Sequence changes in a minibinder modelled against a Balneatrix alpica diphosphokinase

The starting design was a helical minibinder of 69 residues, modelled with its second helix lying across 2-amino-4-hydroxy-6-hydroxymethyldihydropteridine diphosphokinase from Balneatrix alpica. All structures and mutational effects described here were inferred by computation, and none was measured.

Target sequence: MVKVWLGLGSNQQADYHIAAGLQALQQVFGHLRVSPIYRCAAVGFSGPAFYNLVVELHTDWSLDTLAQWLRQLEYRYGRPAQAQKYSGRTLDIDILSYADYCGSYPLAGRQRVQLPREDLLQPFVLAPLAALAPEACAPGQAQSCQQLWQLHFPAGLAGLNYEEVRLDWQAPLAIPQAS

Starting design: SNAELIARVQRLSDELERRIKKNGTSEQLRVEDFASAVLFQAKASDPDDPKSTRKLKEAIARLEKILAQ

Predicted complex (target, then binder):
């Protein structure tokens, strides 16, 4: 079994899509450690707010099998509730880290993945990651996630206008209605 | 063999996915997500892997149950 960190995000019916993603991951991988869910309260006046969180799980799946299945999962939940010309991100799932992998790794279909993910230190990843695993060091990092959080974002959640979203993600899904 | 079980899970999963197109229930979506995970793992495993055999049979049972509703 190896430890994996996943970054989840949504800006379209986010309560539904985040819950659907978490339930799918729990059913397949069993126990999850789930960070607080954050949204940016002041994303300006354009577009829906993004929800972001981090999930820790353990698996014996290979990196390539995991990446392919996560892509399929995104595809299933990426369909719009109604036909719209422009659709935001219904469910994004990114592999942030996989075991102790540090570098560029091939995937099926002549794709590559950088691990840990290049945006690991972005606030929408680091905030939930530091809340989930403050004492852990990502591969290639000498400092803990809490230390990196304090160094890069000393004004904390308030400085980013981030707020925690409460979501009962284990409750039965309420299928979105077209409106 | 696992090849036959994989083919069976794939056919049942395809049928369930067709029903979900119109508005899948929470249970239907969970069964479809489980079945797809079982397929990905079974295809990546040895053709005779007994863990895969058990999971494939479980997926078939869950798919047949949900499709009977």
């Amino acid at each position: 079994m190896v430890k994996v960190w996943l970054g989840l995000g949504s800006n379209q019916q986010a309560d539904y899509h985040i819950a659907a993603g978490l339930q799918a991951l729990q059913q397949v991988f069993g126990h999850l450690r789930v960070s607080p869910i954050y949204r940016c309260a002041a994303v300006g006046f354009s577009g829906p707010a993004f929800y972001n969180l981090v999930v820790e799980l353990h698996t014996d799946w290979s990196l390539d099998t995991l990446a392919q299945w996560l892509r399929q999962l995104e595809y299933r939940y990426g369909r719009p509730a109604q036909a719209q010309k422009y659709s935001g991100r219904t469910l994004d799932i990114d592999i942030l880290s996989y075991a102790d992998y540090c570098g560029s790794y091939p995937l099926a279909g002549r794709q590559r993945v950088q691990l840990p993910r290049e945006d690991l230190l972005q606030p929408f990843v680091l905030a939930p990651l530091a809340a989930l695993a403050p004492e852990a060091c990502a591969p290639g990092q000498a400092q803990s996630c809490q230390q990196l959080w304090q160094l890069h974002f000393p004004a904390g959640l308030a400085g980013l206008n981030y707020e925690e979203v409460r979501l009962d993600w284990q409750a039965p899904l309420a299928i979105p209605q077209a409106s | 063999s696992n090849a036959e079980l994989i083919a069976r899970v794939q056919r049942l999963s395809d049928e369930l996915e067709r029903r979900i197109k119109k508005n899948g229930t929470s249970e239907q979506l969970r069964v479809e997500d489980f079945a797809s995970a079982v397929l990905f793992q079974a295809k990546a495993s040895d053709p005779d892997d007994p863990k895969s055999t058990r999971k494939l049979k479980e997926a078939i049972a869950r798919l047949e149950k949900i499709l009977a509703q």

At one end of that helix, binder Ser26 hydrogen-bonded to the backbone of target Leu173. In the middle, binder Arg30 hydrogen-bonded to target Gln23 and Gln27, while binder Glu32 and Asp33 formed salt bridges with target Arg76. Further along, binder Ser36, Ala37, Phe40 and Gln41 met the surface around target Trp61 and Trp69. Each candidate was made from, and compared with, the best design so far, called the template. All mutations refer to the binder.

1. Variant Asp33Trp with Gln41Met showed a large predicted loss in affinity. Asp33 had paired with target Arg76 and hydrogen-bonded to Tyr77; the tryptophan instead lay against target Gln23, Ala24, Gln27 and Leu173. Binder Arg30 lost its hydrogen bonds, while Met41 kept the contact with target Trp61. The lost polar interactions may have mattered, but neither mutation was isolated.

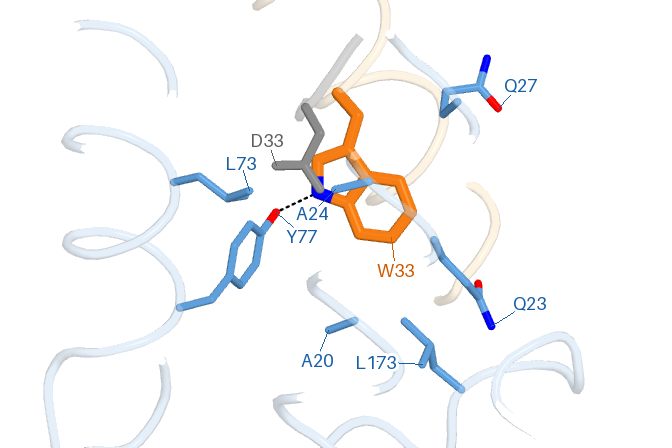
Asp33Trp near target Gln23, Ala24, Gln27, Tyr77 and Leu173, with the old side chain gray, the new one orange and target residues blue. Here and below, any dashes link polar atoms that lie close in one sampled model; the discussion ignores those that don't recur across predictions.

2. For the binder carrying Glu32Phe and Ser36Thr, predicted association was disfavored relative to the template. Phe32 still rested on target Arg76 but could not form the salt bridge. Thr36 preserved the hydrogen bond to target Trp69, although branched side chains generally suit helices less well. Either change could have contributed.

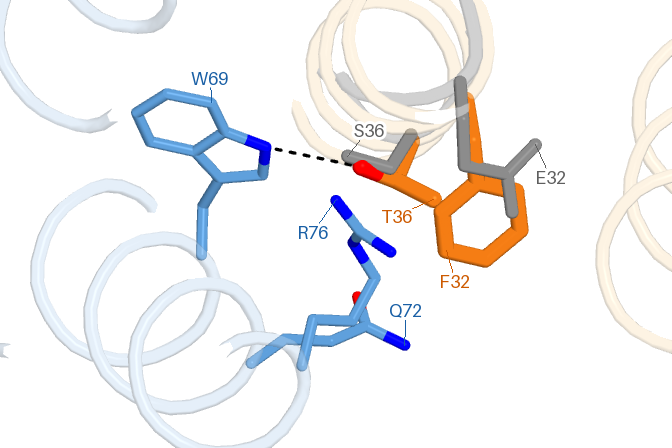
Glu32Phe and Ser36Thr with target Trp69, Gln72 and Arg76.

3. Given Glu32Phe and Asp33Trp, predicted binding rose, and this candidate became the template. Both mutated positions gave up their salt bridges to target Arg76, which Phe32 only grazed. Unlike in candidate 1, Trp33 settled against target Trp69, Leu73, Arg76 and Tyr77, as well as Ala24 and Gln27. Covering this largely nonpolar patch plausibly outweighed the lost charge pairs, though each mutation had earlier appeared in a losing combination.

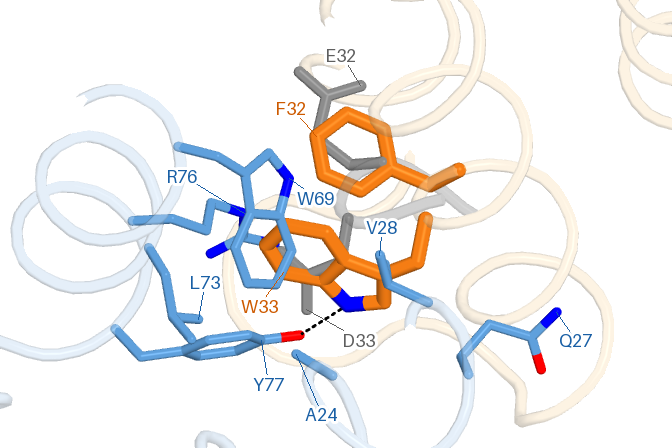
Glu32Phe and Asp33Trp with target Ala24, Trp69, Leu73, Arg76 and Tyr77.

4. Variant Phe40Lys with Gln41Val showed a large predicted loss in affinity and could not be placed reliably on the target. In the template, Phe40 had lain against target Trp61, Gln68, Trp69 and Gln72, and Gln41 had hydrogen-bonded to Trp61. A charged lysine probably suited this aromatic surface poorly, and valine offered no side-chain hydrogen bond.

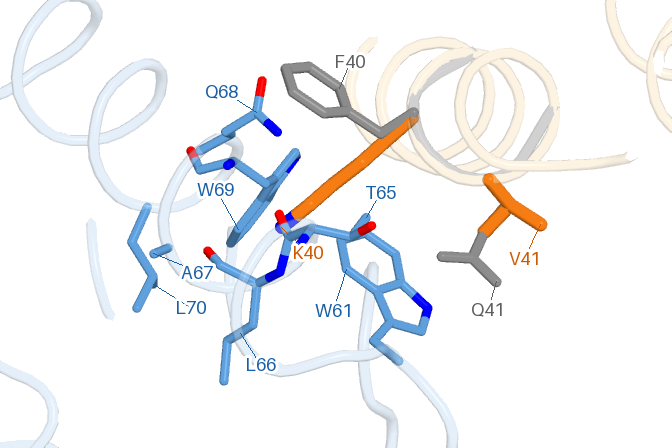
Phe40Lys and Gln41Val, laid onto the template's pose, near target Trp61, Gln68 and Trp69.

5. For the binder carrying Ala37Gly, predicted association was favored, and the mutation was carried forward. The alanine had pressed on target Val28 and Trp61, which glycine only brushed. Meanwhile, binder Phe40 reached target Thr65, and binder Ser26 gained contact with target Pro172 and regained its hydrogen bond to the Leu173 backbone. Removing the methyl group may have seated the helix better, despite glycine's usual cost to helix stability.

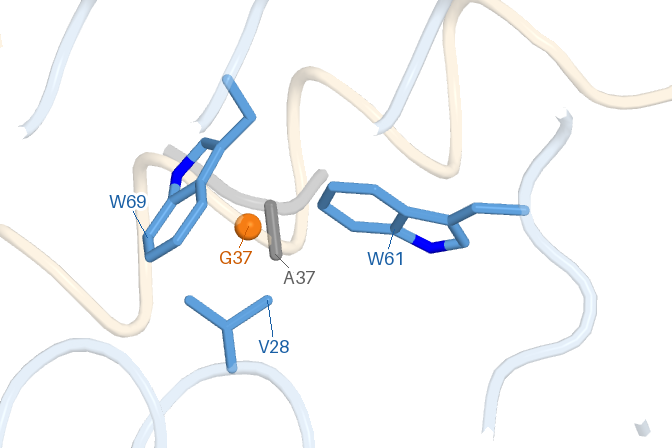
Ala37Gly facing target Val28, Trp61 and Trp69.

6. Given Arg30Tyr and Phe32Leu, predicted binding dropped. Tyr30 kept arginine's contact with target Gln27 and added a hydrogen bond to target Gln23, while position 32 remained peripheral. Binder Glu17 gained a salt bridge to target Arg76. However, binder Trp33 lost contact with target Trp69, and binder Ser36 lost a hydrogen bond to target Gln72, suggesting a cost at the center of the interface.

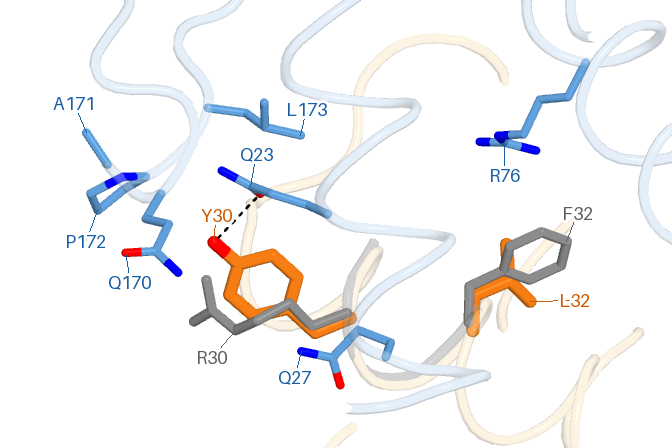
Arg30Tyr and Phe32Leu with target Gln23, Gln27 and Arg76.

7. Variant Leu29Phe with Gln41Met showed a predicted loss in affinity. Like leucine, Phe29 only skimmed target Tyr16, Arg76 and Tyr77, and it no longer reached Leu173. Met41 stayed against target Trp61, and the salt bridge from binder Glu17 to target Arg76 appeared again. These small differences did not explain the loss.

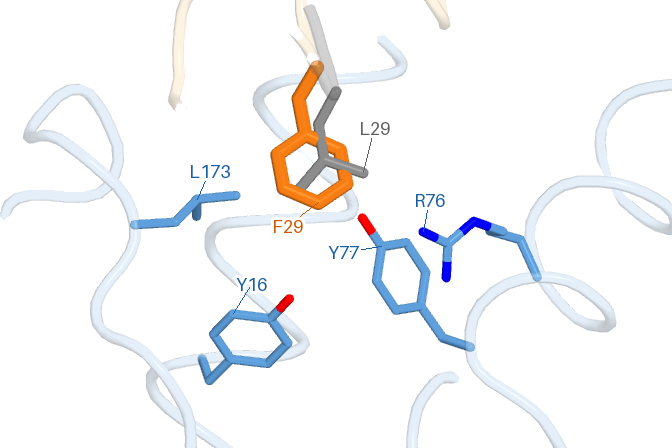
Leu29Phe near target Tyr16, Arg76, Tyr77 and Leu173.

8. For the binder carrying Lys21Ser and Ala44Thr, predicted association was disfavored. Position 21, in the first helix, and position 44, in the second, made only glancing contact with target Arg76 and Thr65, respectively, both before and after. The contacts offered no explanation, although both new residues are generally poorer helix formers.

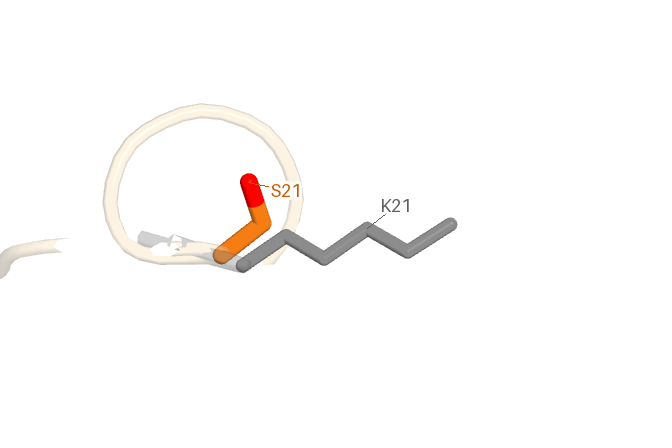
Lys21Ser, with no target residue close enough to be drawn.

9. Given Gly24Pro, predicted binding stayed about level, and the template was retained. In the loop before the second helix, proline rested on target Ile175, which glycine had scarcely reached. This extra nonpolar contact at the rim appeared to count for little.

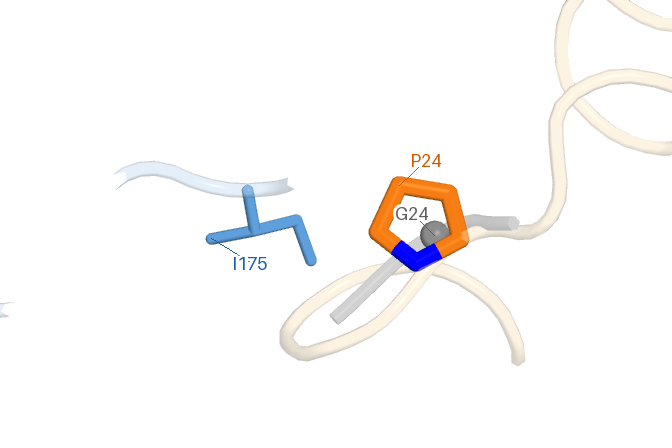
Gly24Pro beside target Ile175.

10. Variant Ser26Pro with Trp33Asp showed a large predicted loss in affinity. Pro26 lay against target Leu173 and Ile175 but could not donate serine's hydrogen bond to the Leu173 backbone. Asp33 recovered the salt bridge to target Arg76 and the hydrogen bond to Tyr77, while losing contact with Trp69. The missing backbone bond was a plausible cause, though the pair did not establish it.

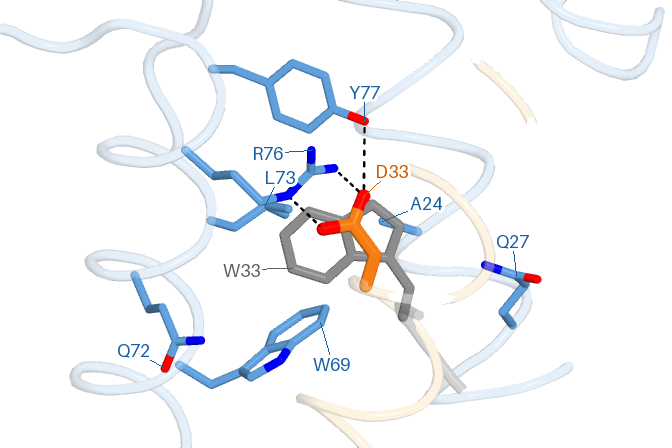
Trp33Asp with target Ala24, Trp69, Leu73, Arg76 and Tyr77.

11. For the binder carrying Ala44Leu and Lys51Tyr, predicted association was strongly disfavored. Leu44 reached target Trp61 and Thr65, whereas Tyr51, in the third helix, lost lysine's faint contact with target Asp60. Binder Gln41 exchanged its packing on Trp61 for a hydrogen bond, and binder Ser36 lost its bond to target Gln72. The larger leucine may have unsettled this end of the helix.

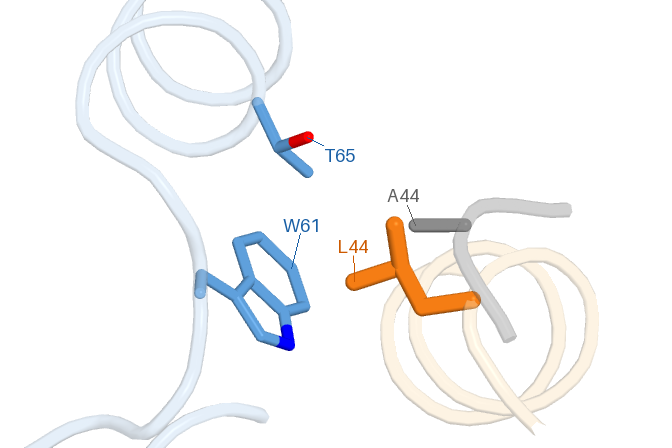
Ala44Leu beside target Trp61 and Thr65.

12. Given Gly37Met and Phe40Val, predicted binding dropped sharply, and the binder shifted on the target. Met37 pressed on target Val28, while the smaller Val40 kept target Trp61, Thr65 and Trp69 but lost Gln68. Binder Ser26 and Ser36 lost their hydrogen bonds to target Leu173 and Gln72, respectively. Added bulk at 37 and reduced coverage at 40 could both have displaced the helix.

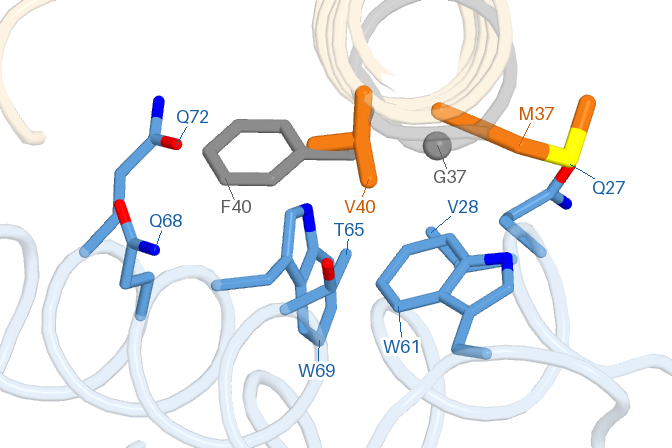
Gly37Met and Phe40Val with target Val28, Trp61, Thr65, Gln68 and Trp69.

13. Variant Ser26Tyr with Gln41Arg showed a large predicted loss in affinity. Tyr26 hydrogen-bonded to target Gln23 instead of the Leu173 backbone, and Arg41 added a salt bridge to target Asp60. Binder Ser36 lost its bond to target Gln72, and binder Phe40 left target Thr65. The larger side chains seemed to gain their contacts at the expense of the helix's fit.

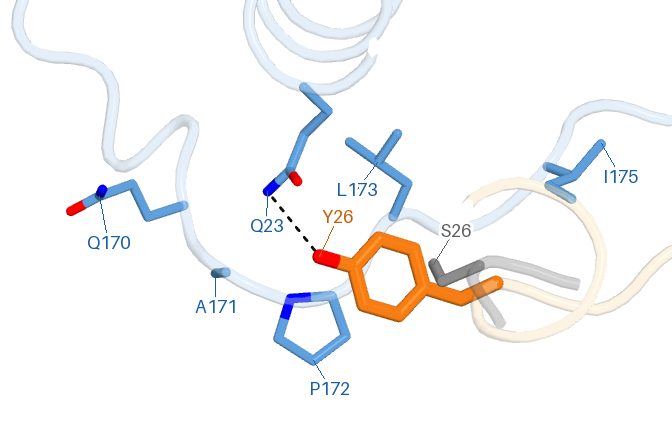
Ser26Tyr near target Gln23, Pro172 and Leu173.

14. For the binder carrying Gly37Tyr and Gln41Tyr, predicted association was strongly disfavored, and no reliable binding position emerged. Both original residues had faced target Trp61, with Gly37 also close to Val28 and Trp69. Two bulky rings one helical turn apart probably found too little room there.

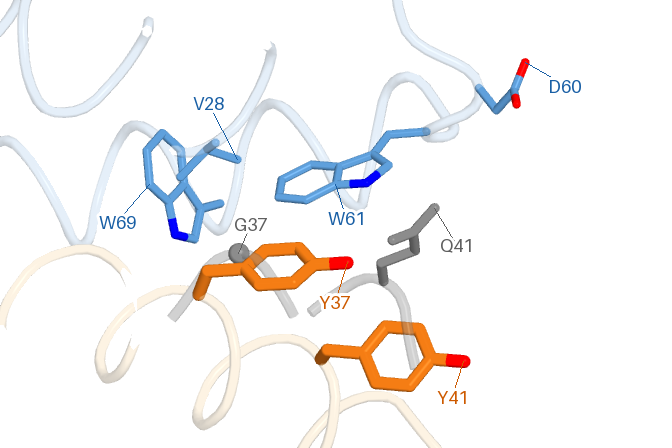
Gly37Tyr and Gln41Tyr with target Val28, Asp60, Trp61 and Trp69.

15. Given Asn23Gln and Arg30Gln, predicted binding rose, and both mutations entered the template. Binder loop residue 23 moved from resting on target Ile175 to grazing Gln177, while Gln30 kept arginine's contact with target Gln27. Binder Leu29 now packed against target Ile175, and binder Ser26 against target Leu173. A better fit along this target loop may have produced the gain, which could not be assigned to either mutation alone.

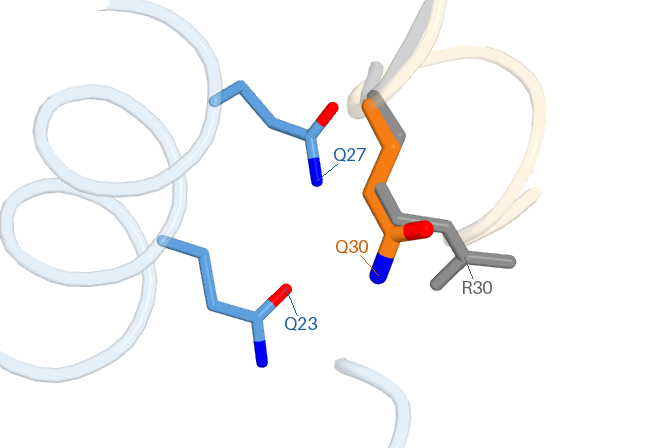
Arg30Gln with target Gln23 and Gln27.

16. Variant Trp33Asp showed essentially no change in predicted affinity, and the template was retained. Aspartate kept contact with target Ala24 but gave up tryptophan's contacts with target Trp69, Leu73, Arg76 and Tyr77. Possibly in compensation, binder Phe32 settled on target Arg76, and binder Phe34 and Arg62 engaged target Gln27. Tryptophan therefore appeared dispensable in this background, which pointed toward Ser26Pro as the liability in candidate 10, although that template had differed.

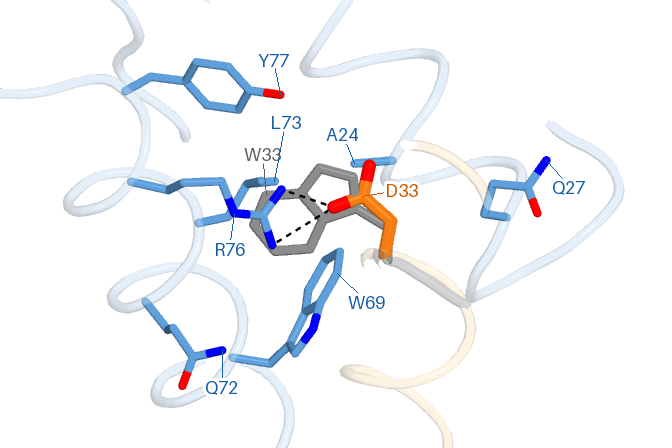
Trp33Asp with target Ala24, Gln27, Trp69, Leu73, Arg76 and Tyr77.

The best design overall was candidate 15, carrying Asn23Gln, Arg30Gln, Glu32Phe, Asp33Trp and Ala37Gly. It was predicted to bind far better than the starting design, and its interface was modelled with confidence.

Final design: SNAELIARVQRLSDELERRIKKQGTSEQLQVFWFASGVLFQAKASDPDDPKSTRKLKEAIARLEKILAQ

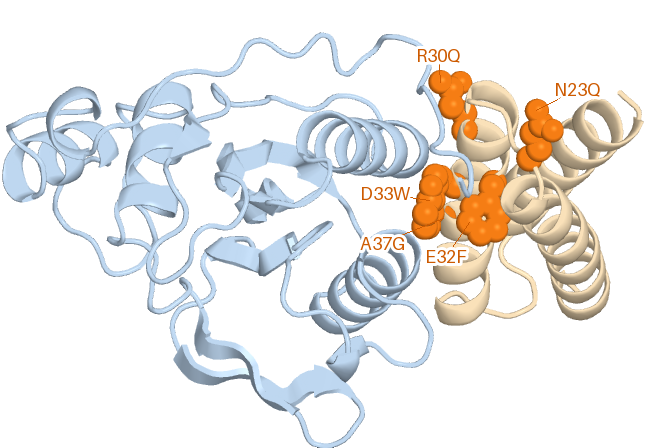
The whole final complex, with the target pale blue, the binder pale orange and side chains that differ from the start as orange spheres.

The predictions favored a helix seated closely against target Trp61 and Trp69. The clearest preference was for glycine at binder position 37. Around it, the best design kept aromatic Phe40 on both tryptophans, Gln41 on Trp61, and small, polar Ser36 hydrogen-bonded to target Trp69 and Gln72. At the other end, binder Ser26 bonded to the target Leu173 backbone, nonpolar Leu29 covered target Ile175, and neutral Gln30 met target Gln27. Binder Trp33 filled the patch around target Leu73 and Tyr77, although aspartate ultimately served about as well, and binder Glu17 paired with target Arg76.

The predictions disfavored candidates with bulky residues at 37 or 44, lysine or valine at 40, or replacements for Ser26 or Gln41, though all of these were tested only in pairs. New salt bridges and rim contacts did not reliably improve predicted binding, particularly when the central helix lost its existing contacts.